Biochemist: The target is a HicA family addiction module toxin: MPKLPVISYKKLVKILVKFGFQLDHTTGSHFIFYHPQTKKRAVVPRHLKDLPKGTLMSILREAGIGKEELGKR

The starting nanobody, numbered sequentially rather than by an antibody scheme, is: QVQLQESGGGLVQAGGSLRLSCAASGTIVSSNFMGWYRQAPGKQREWVAGIDSDGDTFYADFVKGRFTISRDNAKNTVFLQMNSLKPEDTAVYYCNRLEGSGGPGSGPWGKGTQVTVSS

In silico complex, binder last:
Amino acid sequence: MPKLPVISYKKLVKILVKFGFQLDHTTGSHFIFYHPQTKKRAVVPRHLKDLPKGTLMSILREAGIGKEELGKR
Amino acid sequence: QVQLQESGGGLVQAGGSLRLSCAASGTIVSSNFMGWYRQAPGKQREWVAGIDSDGDTFYADFVKGRFTISRDNAKNTVFLQMNSLKPEDTAVYYCNRLEGSGGPGSGPWGKGTQVTVSS
């Protein structure tokens, strides 16, 4: 089974902005991202050095980003 | 009551630099996620950069390492150093807090500071 990489919230933010997401606002311990064209939202926990695998997959799914984008060479 | 004053804009040639300042009242800068936004004519206001209360910085993709957000907590001021400016950076630049305020369209917004980059 290909492995989902372990990444920090900061790296996830860089991926989101690369795919056109913009930081909309923050709420307590989360960033709220918004994509102006697709109208999708991504909710990212702040300050997690290692995102749990289930959380990462859920965020990518909501953002419309395939997990293969994390593993590309 | 929150008051934000942007300054430091101007007319520069492409490739030039400007440093924007955002002076805020009270402790708003040191205790909030602060952000810079910009709005060009006919476009929606868009997020440019953010700085967390812990000092972590975040940038929109189009910045490409050209801009740096920073702050001076003693002066309750946020800065945006803008290098390698391009005509497409022409816009009114605004600062605002992001914590609990919502995204573009939430207030209060200041008057902004005009940045004009000529080719």

Structural biologist: All the structures and binding outcomes here are computed predictions, not measurements.

Biochemist: The first round makes L98M, G103Y and P104S in the binder's CDR3. What happens?

Structural biologist: L98 starts against target L23 and H25, with backbone hydrogen bonds to T26. G103 grazes target D24 and H25, and P104 rests on D24. The variant is more likely to bind, by the model, and becomes the current lead. M98 retains L23 and backbone pairing with T26, while Y103 and S104 make no lasting contact. The gain may be indirect: binder Y37, W47 and G102 now engage target D24, V17 and H25, respectively. No single substitution can take the credit.

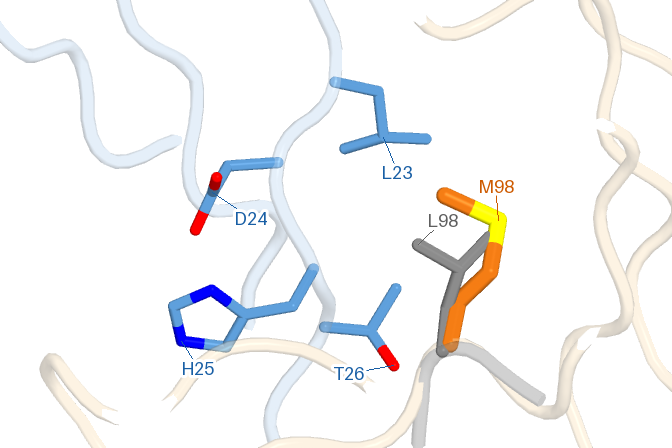
L98M beside target L23, H25 and T26, with the old side chain gray, the new one orange and target residues blue. Each close-up shows one of several predicted models, with close polar atoms joined by dashes; the text goes by what most predictions agree on, which may be fewer bonds.

Biochemist: What about F58I in CDR2, with G100K and S101A in CDR3?

Structural biologist: F58 nestles among target Y9, K10, V13 and F31, G100 pairs backbones with T26, and S101 brushes H25. The model finds binding far less likely. I58 reaches only target V13 and L23, K100 loses the backbone bond, and A101 skims D24. Isoleucine probably covers this largely hydrophobic patch less well, though losing the glycine could also matter.

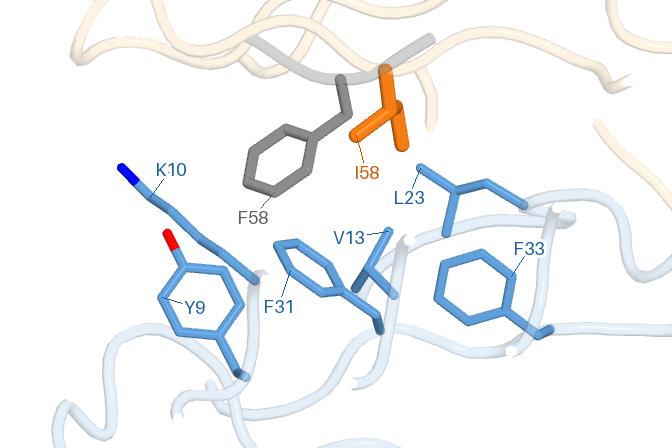
F58I with target Y9, K10, V13, L23 and F31.

Biochemist: And D52S in CDR2 with G100S?

Structural biologist: D52 forms a salt bridge with target R46 and a hydrogen bond with H47, while G100 bonds to T26. This design is far less likely to bind, by the model. It cannot be placed reliably, so lost charge pairing and reduced loop flexibility are only guesses.

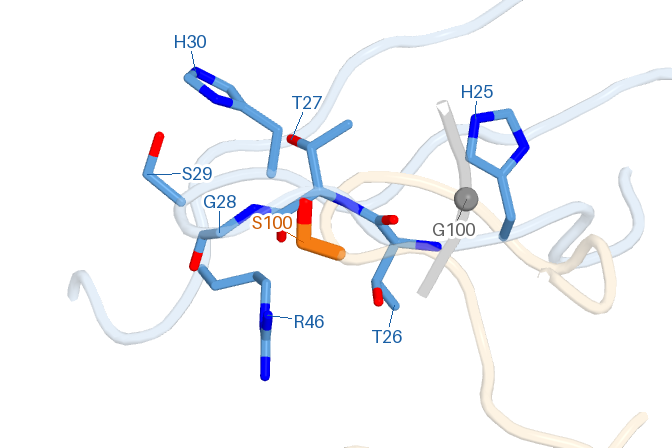
G100S superimposed on the lead's pose, near target H25, T26 and T27.

Biochemist: How do Y59W, E99S and G100F fare?

Structural biologist: Y59 hardly meets target V17, while E99 and G100 both hydrogen-bond to target T26. Predicted binding becomes much less likely, again without a trustworthy pose. Every variant replacing G100 fares badly, hinting that the loop needs glycine there, but that substitution never comes alone.

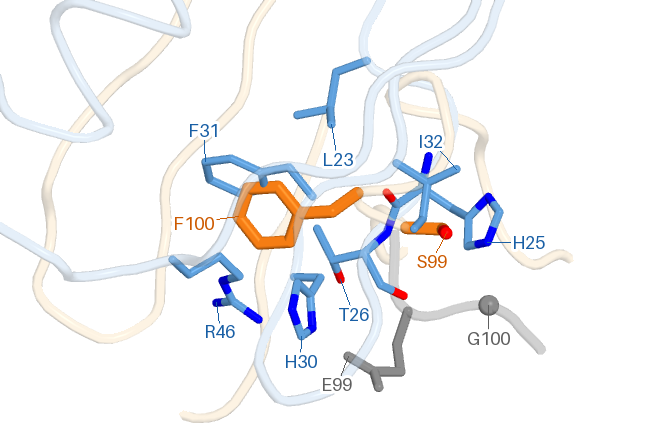
G100F and E99S overlaid on the lead's pose, near target H25, T26 and R46.

Biochemist: What does G102R do by itself?

Structural biologist: G102, in CDR3, hydrogen-bonds through its backbone to target H25. The variant is about as likely to bind, by the model, and the current lead stays. Arginine finds no stable partner, which suggests that the bond is dispensable.

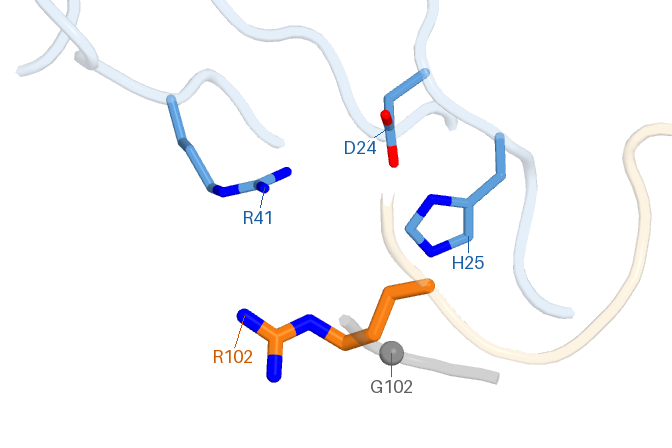
G102R with target D24, H25 and R41.

Biochemist: Next come D52E and S101N.

Structural biologist: D52 engages target R46 and H47, and S101 lightly touches H25. The model rates this pair more likely to bind, so both enter the current lead. E52 keeps the R46 salt bridge and lies against H47, while N101 remains peripheral. Glutamate's extra reach may suit this site, although the two substitutions are not separated.

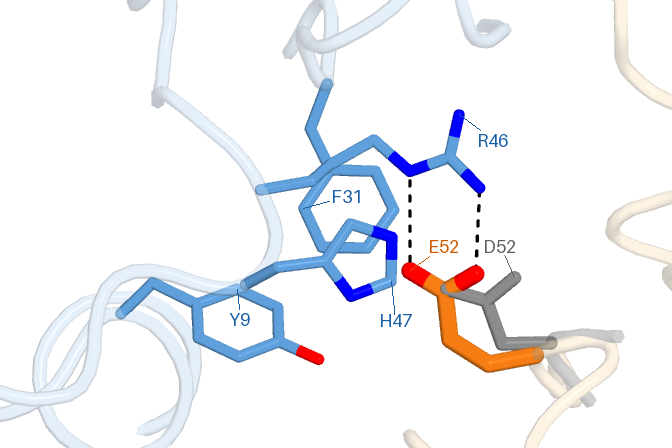
D52E with target Y9, F31, R46 and H47.

Biochemist: What follows from F33H in CDR1 with E52D?

Structural biologist: Binder F33 sits against target L23, T26 and F31, and E52 against R46 and H47. Binding is far less likely in the prediction. H33 touches target T26 and R46 but leaves L23 and F31, and D52 makes no salt bridge. Since aspartate forms that bridge in earlier designs, the smaller, more polar histidine plausibly disturbs both sites.

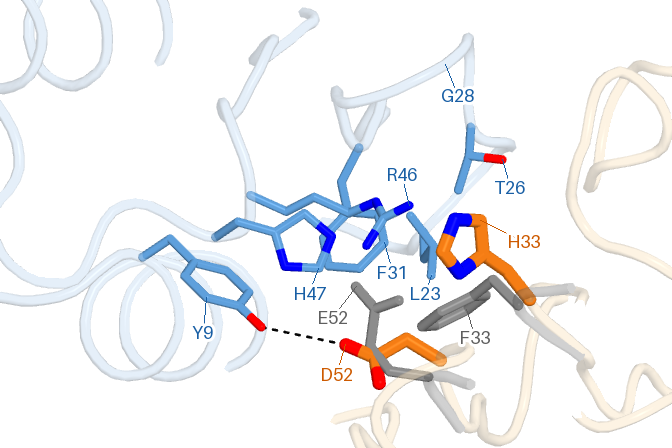
F33H and E52D with target L23, T26, F31, R46 and H47.

Biochemist: And E52D, D54R and D56W, all in CDR2?

Structural biologist: E52 pairs with target R46, and D54 grazes H47. D56 hydrogen-bonds to target Y9 and lies along K10, forming a salt bridge. The model makes this variant far less likely to bind and gives no dependable placement. Removing acids and adding arginine probably suits this positively charged surface poorly.

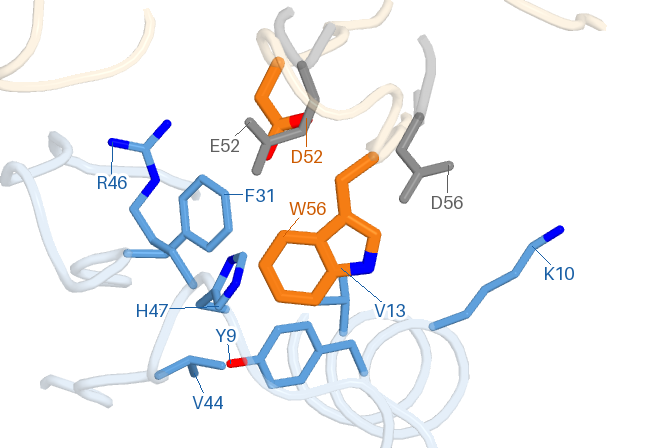
D56W and E52D with target Y9, K10, R46 and H47.

Biochemist: What if E52D, M98L and Y103G restore the starting residues?

Structural biologist: In the current lead, E52 meets target R46 and H47, M98 meets L23, H25 and T26, and Y103 now rests on D24. The reversal is much less likely to bind, by the model. The R46 bridge and T26 backbone bond survive, and G103 bonds to target H25, but these positions stop packing against H47, L23 and D24. That looser fit may explain the drop.

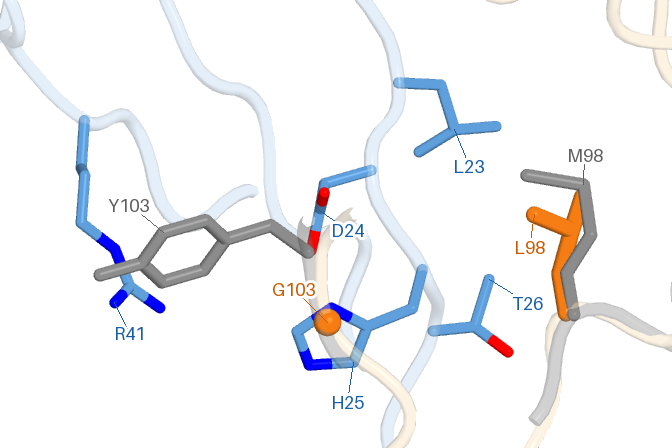
M98L and Y103G with target L23, D24, H25 and T26.

Biochemist: How about F58M with Y59G?

Structural biologist: F58 covers target Y9, K10, V13 and F31, while Y59 only brushes V17. The computed chance of binding falls steeply. M58 keeps all but K10, yet binder E52 and E99 lose contact with target H47 and G28, respectively. New salt bridges to target K49 do not compensate. A flexible methionine next to glycine may leave CDR2 poorly supported.

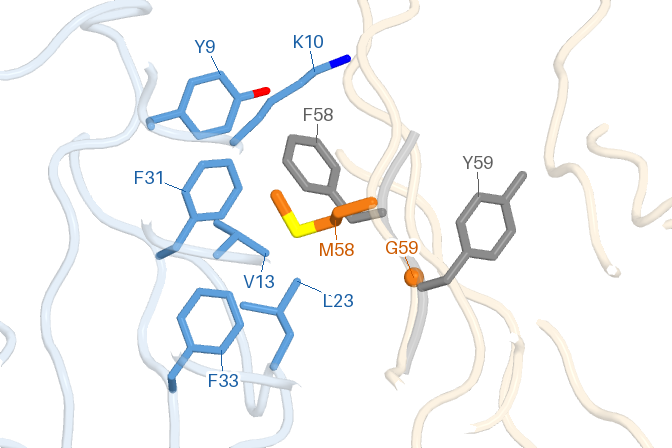
F58M and Y59G with target Y9, K10, V13 and F31.

Biochemist: And D56N alone?

Structural biologist: D56 has its hydrogen bond to target Y9 and salt bridge to K10. The variant is less likely to bind, by the model. Asparagine preserves the hydrogen bond and the packing against K10 but cannot form the salt bridge. With shape nearly unchanged, the missing charge is the likely cause.

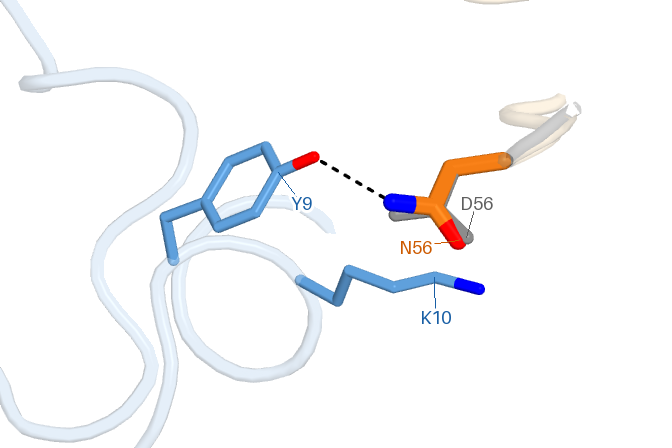
D56N with target Y9 and K10.

Biochemist: What does M98P do?

Structural biologist: M98 leans on target L23 and H25 and pairs backbones with T26. By the model, binding is more likely, and this becomes the current lead. P98 gives up L23 but keeps H25 and the backbone bond, while binder D56 gains a salt bridge to target K49. Proline can still accept a hydrogen bond at its carbonyl, and its ring may steady the base of CDR3.

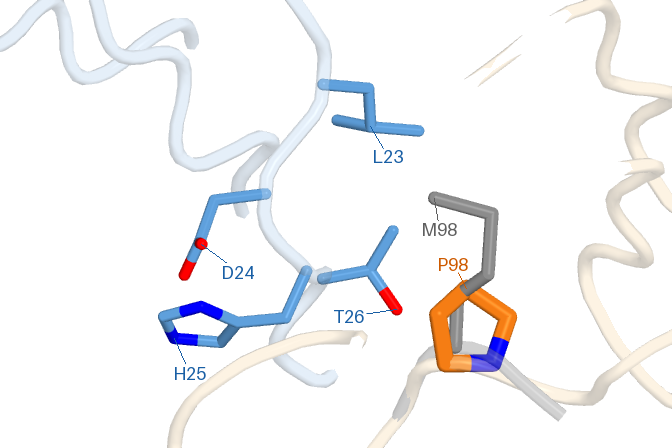
M98P with target L23, D24, H25 and T26.

Biochemist: What about D54E?

Structural biologist: D54 only skims target Y9 and H47. The predicted likelihood of binding is essentially unchanged, so the substitution is not kept. E54 gains a hydrogen bond to target H47, and binder G100 one to H25. The contacts do not explain why these bring no benefit.

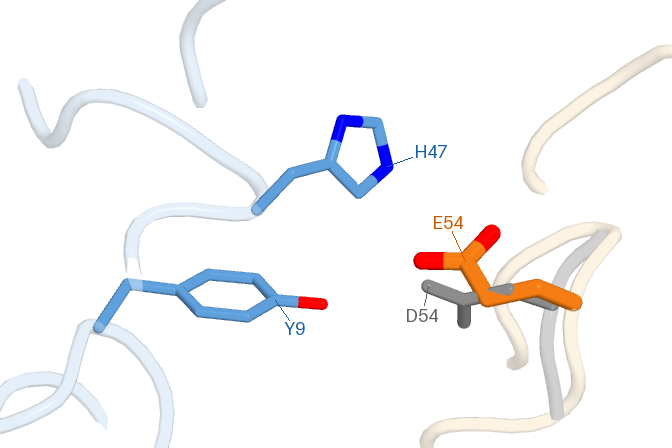
D54E with target Y9 and H47.

Biochemist: And E52W with E99T?

Structural biologist: E52 engages target R46 and H47, while E99 now touches T27 and bonds to the G28 backbone. The model judges this design far less likely to bind. W52 spreads over target T26, S29, F31 and R46, and T99 scarcely reaches T26. Binder D54 and D56 pair with R46, and D56 loses its K10 packing and K49 bridge. Added bulk apparently cannot replace the earlier polar network.

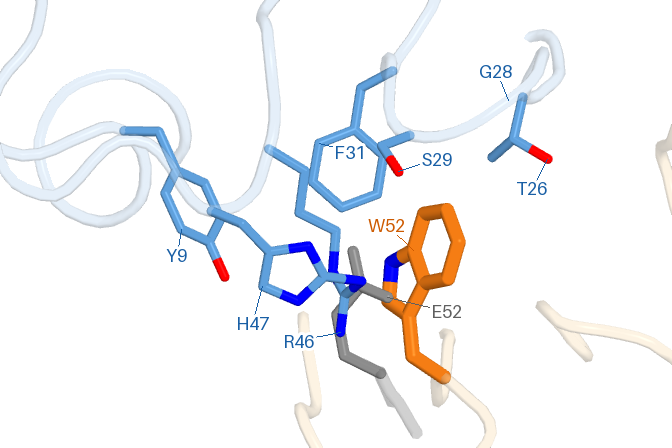
E52W with target T26, S29, F31, R46 and H47.

Biochemist: How does the round with D56M, G102D and S104Y go?

Structural biologist: D56 bonds to target Y9, K10 and K49, G102 bonds to H25, and S104 grazes D24 and H25. Binding comes out less likely in the model. M56 lies against target Y9 and K10 without the hydrogen bond or salt bridges, while D102 and Y104 make only glancing contact. As with D56N, lost charge is a plausible cause.

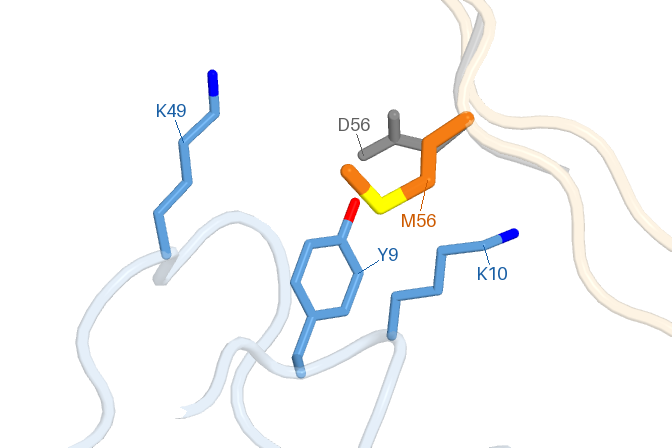
D56M with target Y9, K10 and K49.

Biochemist: And D56I, F58T and G102T?

Structural biologist: D56 and F58 share target Y9 and K10, with D56 also reaching K49 and F58 covering V13 and F31. G102 bonds to target H25. This variant is far less likely to bind, by the model. No reliable pose emerges, perhaps because the acid and the aromatic ring vanish from the same patch.

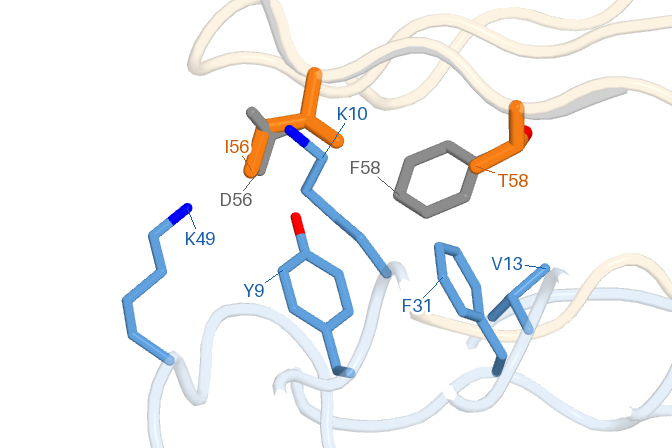
F58T and D56I placed on the lead's pose, near target Y9, K10, V13, F31 and K49.

Biochemist: Which design is best overall?

Structural biologist: The lead after M98P, which the model finds far more likely to bind than the start. It carries D52E, L98P, S101N, G103Y and P104S: QVQLQESGGGLVQAGGSLRLSCAASGTIVSSNFMGWYRQAPGKQREWVAGIESDGDTFYADFVKGRFTISRDNAKNTVFLQMNSLKPEDTAVYYCNRPEGNGYSGSGPWGKGTQVTVSS

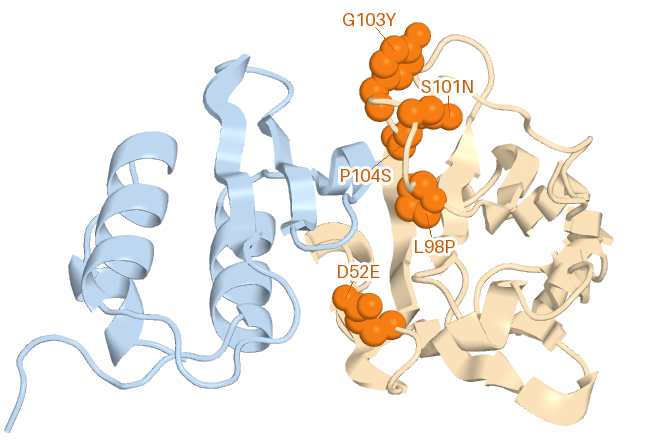
The final complex, with the target pale blue, the binder pale orange and side chains that differ from the start as orange spheres.

Biochemist: So what does this target want from a binder?

Structural biologist: The predictions favor phenylalanine at binder positions 33 and 58, covering the patch around target Y9, V13, L23 and F31. They also favor acids beside it: binder E52 for target R46, and binder D56 for target K10 and K49. Framework W47 and D61 add packing around target V17, though neither is varied. In CDR3, they favor P98 pairing with the target's T26 backbone, with E99, G100 and Y103 retained.

They argue against neutralizing position 56, replacing either phenylalanine with something smaller, or putting tryptophan at 52. The charge at 56 and the proline at 98 have the clearest support, since single substitutions isolate them. Extra hydrogen bonds at the rim need not make predicted binding more likely.